The target is heat shock protein 15 from Cardiobacteriaceae, or possibly one domain of it. The site considered here is mostly helical, with a short stretch of strand and a few loop residues alongside.

Target sequence: MSDHDSVRLDQWLWAARFYKTRALAKAAIENGQVLVNDQRAKPARTLKPGDRLHIDKHGAQIYDLIVEKSEAKRVAAPVAQTYYQETADSIARRSELQAQQRAARELVQYPERRPDKRDRRQIRAFRHGGE

The starting design was a 94-residue minibinder with two helices, whose position on the target could not be predicted with confidence.

Starting sequence: QELTEAERVIRAAFQRLRASVARAYERRMRRLKRELRRSGGDPRERARVRREARRLTRLYERIQRQLQREEEQTLARYRRAEALRERRRRSAQQ

Co-folded model of the target and the binder:
């Protein structure tokens, strides 16, 4: 018989879809990538509604959230999002950084100066003016 | 309808991002204008610079449209999740 009020941190992180497997969730907790109420925790730490989580998944994936449901069942993403309430600041920060990284990558495809264009102009000037 | 504080925070973040992209676009366009002036009237160089400017402008417009869509999708997801959490809270109280 499952106990919906007694869910392990590693199980919950998997159930809420923050990690693809429970083993990955456990490793992340042990590496200090997950804080419960601003403190490191063990994978077996029991979660309850109202607990605060900080999850650093590397890169632009940093989450600050409040646990709403201590569920152990892994469900589809829209339902999993009801397991917690991400703070507005966390949503904004994560979304902004991800979009900024994509926009910067796309704009880099238009370099400020193309070496071939600069090189060709300099070669022409050399041939005509200073030979 | 007035935006909630959370929605205002999300919108402000995307507004800042769109402004940052606009500044990057303006810097690159200023560089292309300098290249155009340096071309000395050479028709091939002027045509090349104008083509690059058009391509950069199309890219910029695409990025801005995508950022607008991402903002609206983020707000929509937030609103849907909030509505579902509220329904579940009401059900749990019965």
């Amino acid at each position: 018989m499952s106990d919906h009020d007694s869910v392990r941190l590693d199980q919950w992180l998997w159930a809420a879809r923050f990690y693809k497997t429970r083993a990955l969730a456990k490793a992340a907790i042990e590496n200090g990538q997950v804080l419960v109420n601003d403190q490191r925790a063990k994978p077996a730490r029991t979660l309850k509604p109202g607990d605060r989580l900080h999850i650093d998944k590397h890169g632009a994936q940093i989450y600050d959230l409040i646990v709403e449901k201590s569920e152990a069942k892994r469900v589809a993403a829209p339902v999993a999002q009801t397991y917690y309430q991400e703070t507005a600041d966390s949503i904004a920060r994560r979304s902004e950084l991800q979009a900024q990284q994509r926009a910067a990558r796309e704009l880099v495809q238009y370099p400020e100066r193309r070496p071939d264009k600069r090189d060709r102009r300099q070669i022409r000037a050399f041939r005509h003016g200073g030979e | 309808q007035e935006l909630t504080e959370a929605e205002r925070v999300i919108r402000a973040a995307f507004q800042r991002l769109r402004a940052s992209v606009a500044r990057a676009y303006e810097r690159r366009m200023r560089r292309l204008k300098r290249e155009l002036r340096r071309s000395g009237g050479d028709p091939r160089e002027r045509a090349r610079v104008r083509r690059e400017a058009r391509r950069l402008t199309r890219l910029y417009e695409r990025i801005q449209r995508q950022l607008q869509r991402e903002e609206e999708q983020t707000l929509a997801r937030y609103r849907r999740a909030e509505a579902l959490r509220e329904r579940r809270r009401r059900s749990a109280q019965q």

All structures and binding outcomes here were computed, and none was measured. Each variant was made from the current lead, the best design up to that point, and compared with it. Replacements were always in the binder.

Upon R88→L, in the second helix, the complex was predicted to form about as readily as before. Neither design had a reliable placement, so exchanging a charge for a hydrophobic side chain revealed little. The starting design remained the lead.

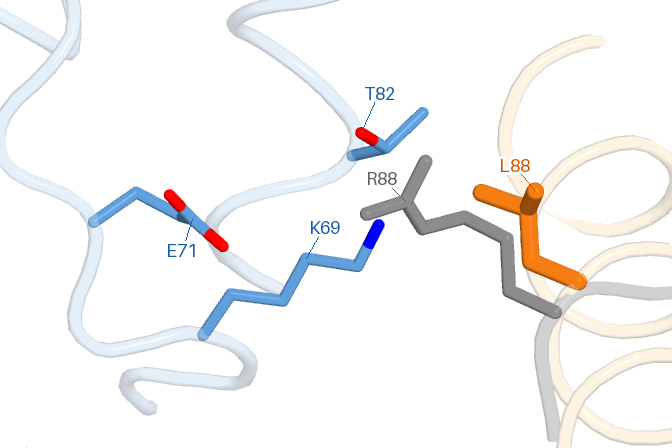
R88→L near target K69, E71 and T82, with the old side chain in gray, the new one in orange and target residues in blue. In every panel, a dashed line is a polar contact in that particular model; a bond that most other predictions lack is treated as absent in the text.

I63→W, also in the second helix, was expected to weaken binding and was dropped. Tryptophan is much bulkier than isoleucine, but with both placements uncertain, no contact could explain the loss.

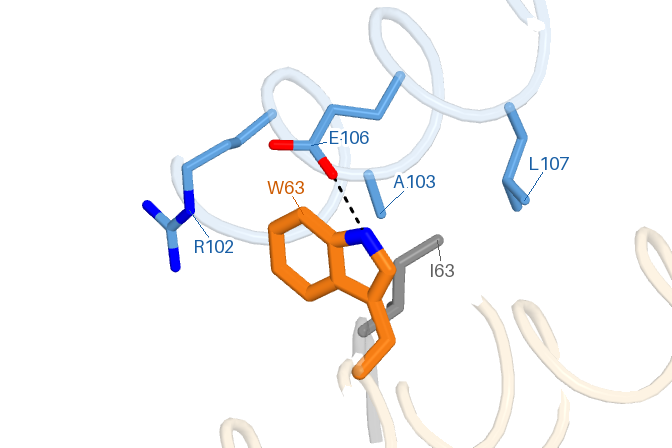
I63→W near target R102, A103, E106 and L107.

The variant carrying R55→Q and L59→I was predicted to be on par with the current lead. Removing a charge and moving a side-chain branch in the second helix left the placement unresolved, and neither replacement was kept.

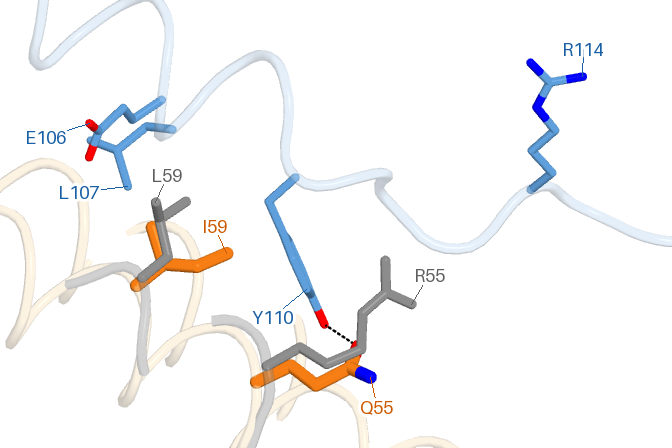
L59→I and R55→Q near target E106, L107, Y110 and R114.

The pair Q66→N and R77→N was classed as affinity-enhancing in the prediction and became the current lead. The binder now had a credible position on the target, yet neither new asparagine in the second helix touched it consistently. The contacts therefore did not explain the gain, and neither replacement could be credited alone.

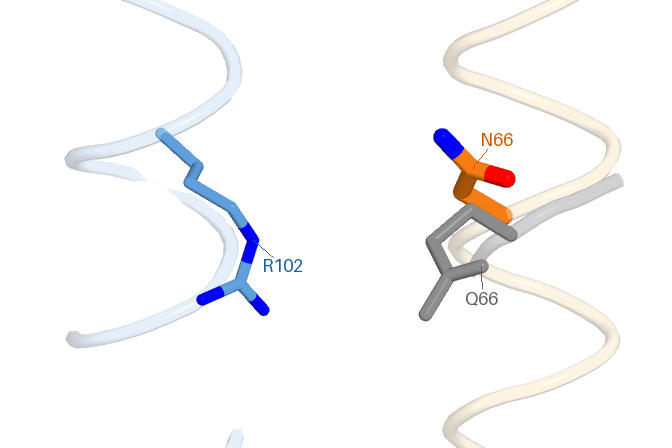
Q66→N near target R102.

Predicted engagement of the target by the R88→Q variant persisted unchanged. The arginine had hydrogen-bonded to target T82 while lying near the like charge of target K69. Glutamine still rested against T82 and hydrogen-bonded to K69 instead. Relief of repulsion may have offset the lost bond, and the lead kept R88.

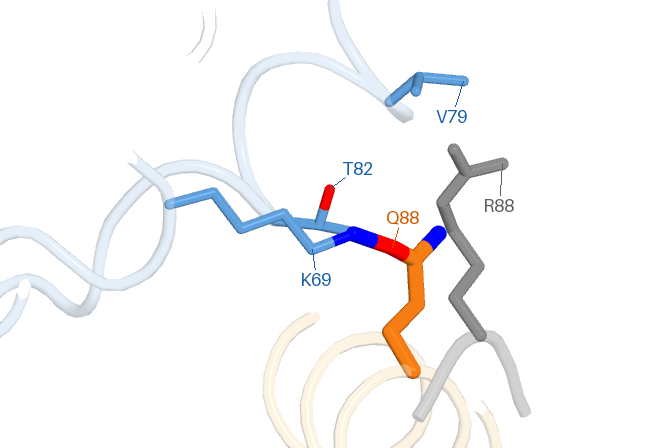
R88→Q near target K69, V79 and T82.

The A13→I variant probably bound far worse, according to the prediction, and was rejected. The alanine, in the first helix, had sat against target A92, and with isoleucine the binder lost its defined position. Alanine against alanine lets helices approach closely, so there was likely no room for a branched side chain.

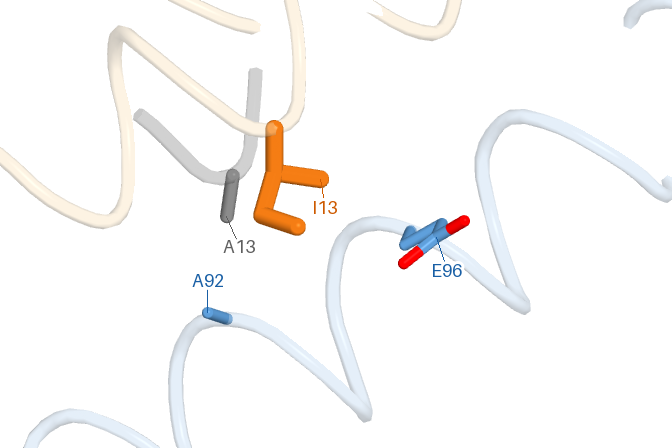
A13→I near target A92 and E96.

Upon R85→Q, the modelled complex formed far less readily. This second-helix arginine had hydrogen-bonded to the backbone of target Q81 and Y84 and to target Q85, while lying against target T82 and Q85. With glutamine, no dependable placement remained. The shorter, neutral side chain presumably could not span that network, and R85 stayed.

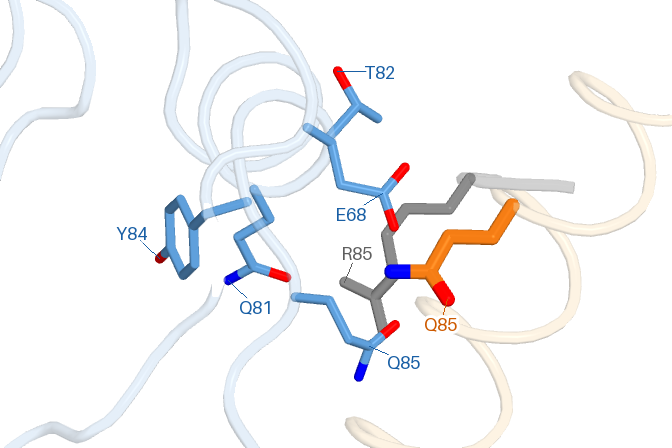
R85→Q near target E68, Q81, T82, Y84 and Q85, with the variant laid onto the earlier design's pose.

R62→G with L84→D was expected to weaken binding greatly and was discarded. Binder R62 had formed a salt bridge with target E106, and binder L84 had leaned on target T82. The variant could not be placed reliably. Glycine removes the bridge and tends to destabilize helices, while aspartate puts charge into a packing position, so either or both could have been responsible.

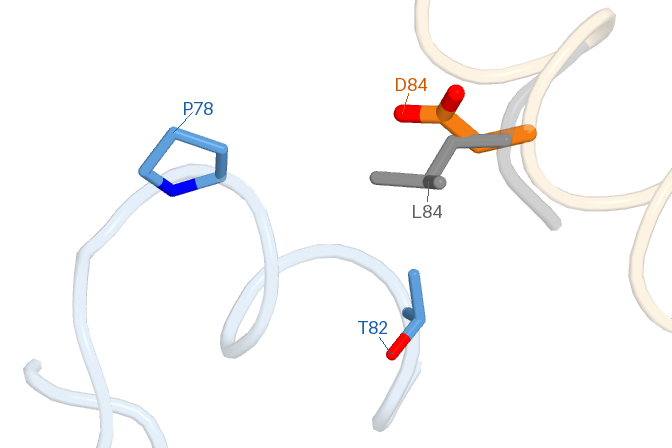
L84→D near target P78 and T82, with the variant laid onto the earlier design's pose.

The L59→K variant was predicted to bind more loosely than the current lead. Leucine had nestled against target E106, L107 and Y110. In a shifted pose, lysine still touched E106 and L107 and hydrogen-bonded to the E106 backbone, but lost Y110. The polar bond apparently did not repay the lost hydrophobic packing, so L59 was retained.

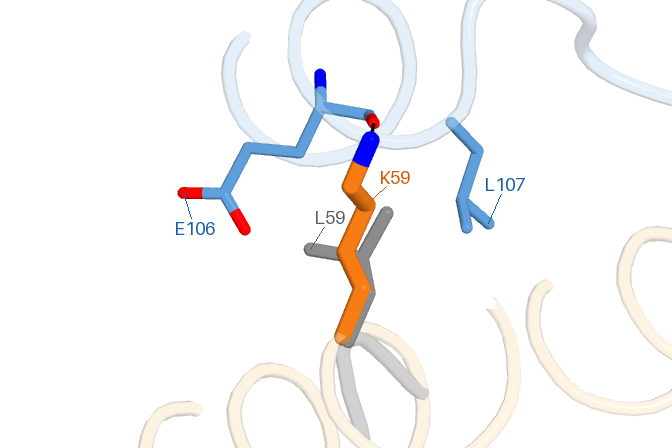
L59→K near target E106 and L107, with the old binder laid onto the new pose.

L17→K was classed as strongly affinity-reducing in the prediction and was set aside. This first-helix leucine had lain against target E96, A99 and Q100, and with lysine the placement became uncertain. Despite the nearby glutamate, a long, charged side chain seemed ill-suited to this packing position.

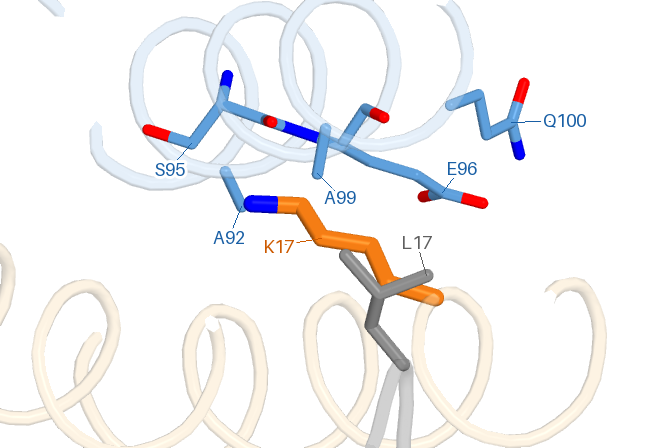
L17→K near target A92, S95, E96, A99 and Q100.

Predicted engagement by the A81→V variant intensified, making it the current lead. The second-helix alanine had only grazed target Q81, whereas valine pressed against it. The pose shifted, and binder R85 gained a salt bridge with target E68 while giving up its packing against target T82 and Q85. Both the fuller contact and the new bridge may have contributed.

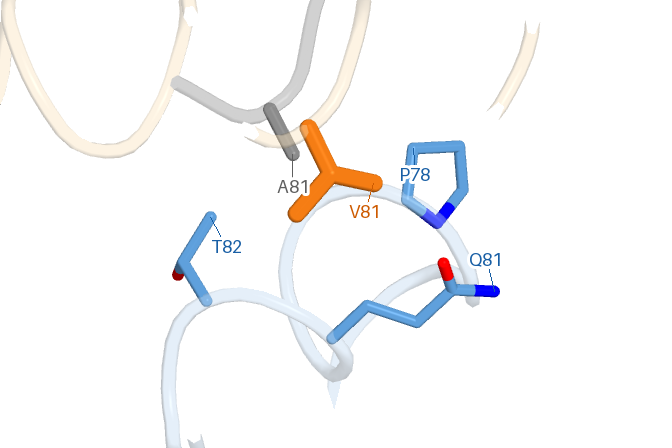
A81→V near target P78, Q81 and T82.

The variant combining A13→V and I63→L probably bound far worse, as modelled, and was not kept. Valine touched target A92 and E96 just as alanine had. Leucine kept contact with target A103 and E106 but lost L107, and binder L17 lost target A99. Crowding at position 13 would agree with the isoleucine result, although the replacement at 63 could equally have mattered.

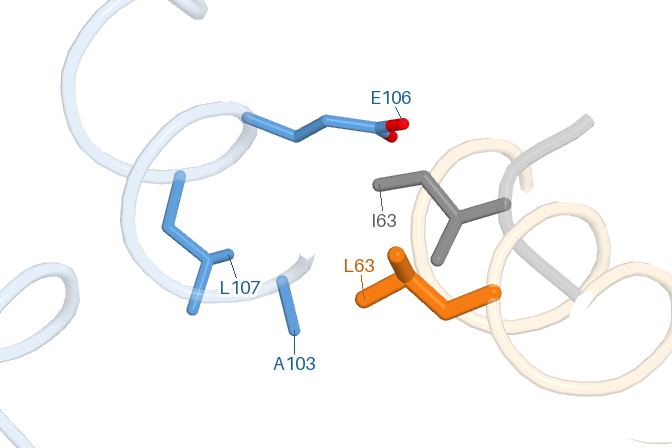
I63→L near target A103, E106 and L107.

Upon L17→V, the complex was predicted to form far more readily, and this variant became the current lead. Valine kept leucine's contacts with target E96 and A99 but no longer reached Q100. Binder R16 now lay against E96, binder S20 hydrogen-bonded to Q100, and binder R28 bonded to the backbone of target L107. Binder N66 lost a hydrogen bond it had by then formed with target E106. A smaller side chain that was still hydrophobic plausibly let the first helix settle more snugly.

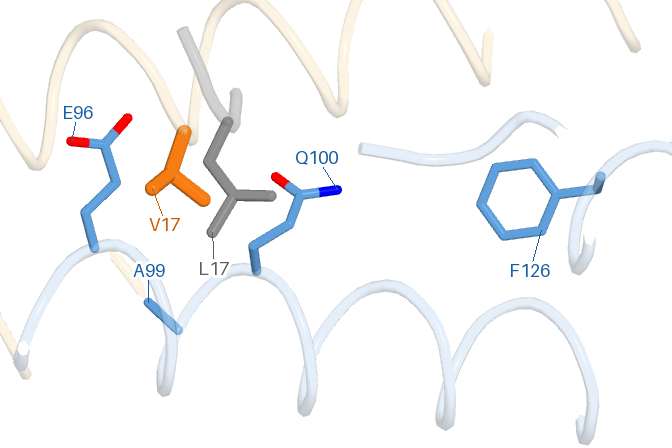
L17→V near target E96, A99, Q100 and F126.

E82→Q, in the second helix, was expected to leave binding as it was. Both side chains hydrogen-bonded to target Q85, suggesting that the negative charge was dispensable. The lead kept E82.

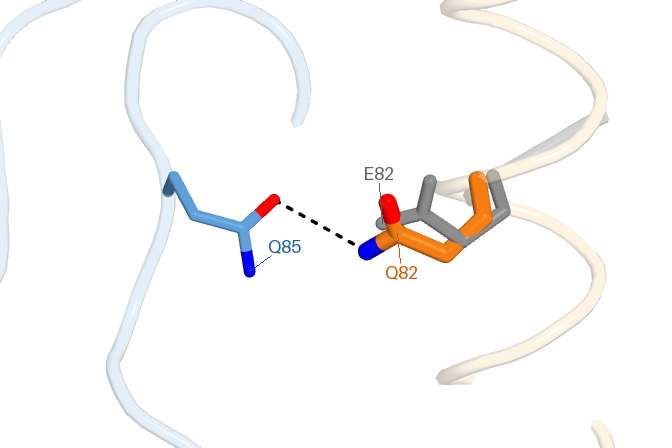
E82→Q near target Q85.

The R28→Y variant was likewise predicted to be on par with the current lead and was not adopted. The first-helix arginine's bond to the backbone of target L107 gave way to tyrosine resting on target P111, and binder S20 lost its bond to target Q100. Either ring packing compensated or those bonds contributed little.

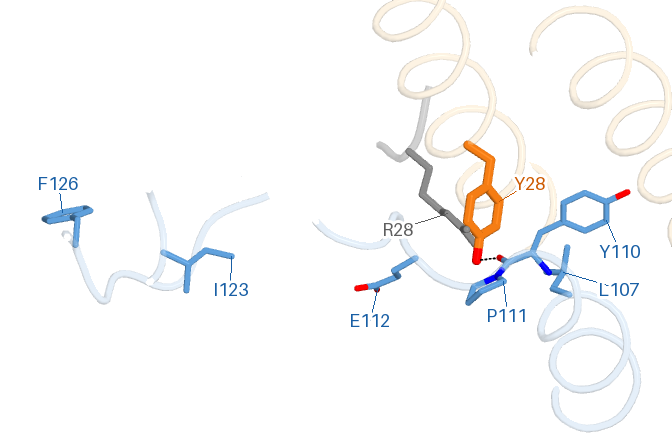
R28→Y near target L107, Y110, P111, E112, I123 and F126.

R55→V together with T74→S was classed as affinity-reducing in the prediction, so the lead stood. Arginine had only brushed target R113, while valine made contact with target Y110. Serine, like threonine, hardly reached target I91 and S95, and binder R28 gained packing against target L107. These contacts did not account for the decline, which could not be assigned to either replacement.

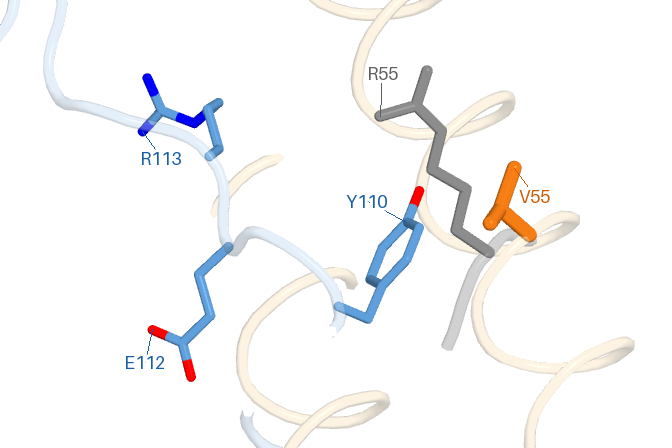
R55→V near target Y110, E112 and R113.

Predicted engagement by the variant with V17→Q and R28→E waned sharply, and it was rejected. Glutamine touched target E96 and Q100, hydrogen-bonding to the latter, but lost A99. Glutamate exchanged the bond to the target L107 backbone for a salt bridge with target R121. The pose shifted, bringing binder S20, V21 and R27 to target G129, F126 and G130, respectively. Meanwhile binder I10, A13 and R16 lost their packing against target I91, A92 and E96. New contacts near the target's tail evidently could not replace the helix-to-helix fit. A polar residue at 17 was a plausible cause, given the lysine result, but its effect was not isolated.

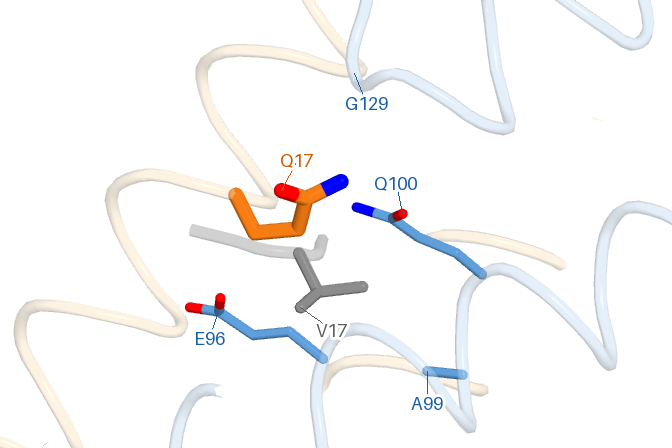
V17→Q near target E96, A99, Q100 and G129.

The S39→A and E70→D variant probably bound about equally, by prediction, and was not carried forward. Position 39 made no lasting target contact with either side chain, and the shorter aspartate preserved glutamate's salt bridge with target R102. Binder R27 and R28 gained contacts with target E112, including a salt bridge from R27, while binder S20 lost its bond to target Q100, with no net benefit.

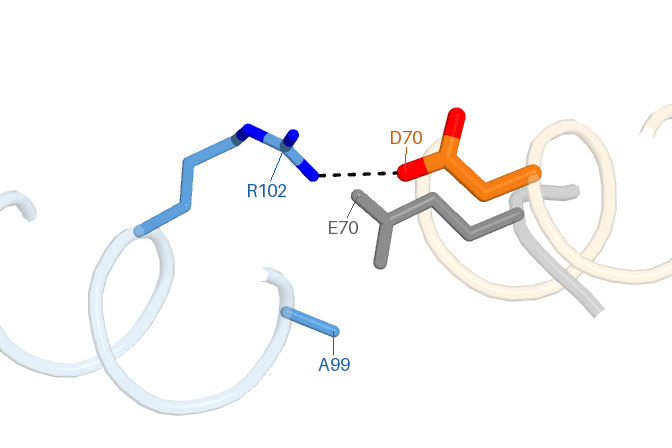
E70→D near target A99 and R102.

Upon N66→R, the modelled complex formed as readily as before, and N66 stayed. Asparagine had scarcely touched target E106. Arginine formed a salt bridge with it, but also lay against the like-charged target R102, and binder R62 lost its own bridge to E106. The salt bridge seemed simply to have changed hands.

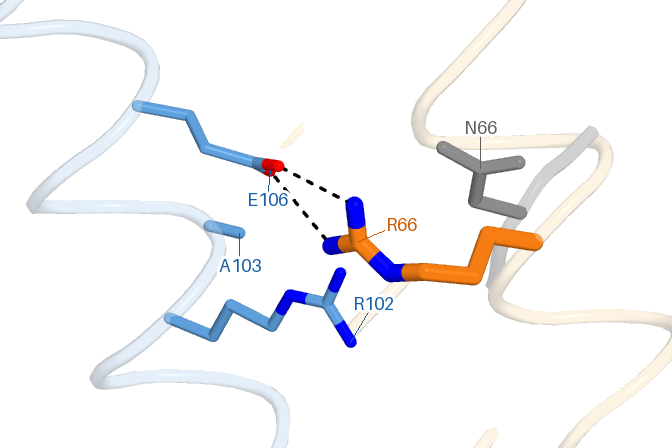
N66→R near target R102, A103 and E106.

The best design overall carried L17→V, Q66→N, R77→N and A81→V. It was predicted to bind far better than the starting design, with a confidently modelled interface in which binder N77 hydrogen-bonded to target Q81.

Final sequence: QELTEAERVIRAAFQRVRASVARAYERRMRRLKRELRRSGGDPRERARVRREARRLTRLYERIQRNLQREEEQTLANYRRVEALRERRRRSAQQ

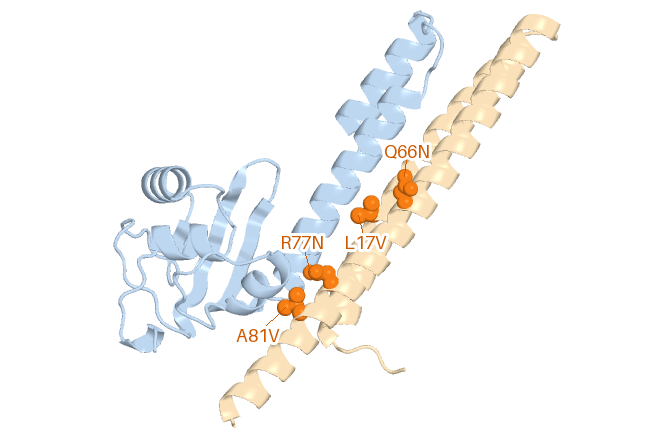
The whole final complex, with the target in pale blue, the binder in pale orange and side chains that differ from the start as orange spheres.

The predictions favored a close fit of the binder's first helix along the target from A88 to Q100. Binder V9, I10 and F14 supplied hydrophobic contacts there, although none was varied. The sensitive positions were 13, best left as alanine opposite target A92, and 17, where compact, hydrophobic valine suited target E96 and A99.

On the second helix, they favored leucine at 59 and isoleucine at 63 against target E106 and L107, with L59 also reaching Y110. Valine was preferred to alanine at 81, opposite target Q81, and arginine to glutamine at 85, where it reached target E68, Q85 and the nearby backbone. Binder R62 and L84 appeared worth keeping, though they were only changed together. The salt bridge to target R102 accepted either acidic side chain at 70, and positions 28, 66, 82 and 88 tolerated some change without gain.

The predictions argued against bulk at 13 and 63, lysine at 17 or 59, and the loss of arginine at 85. They also gave no reason to trade close helix packing for extra polar contacts at the edge of the site.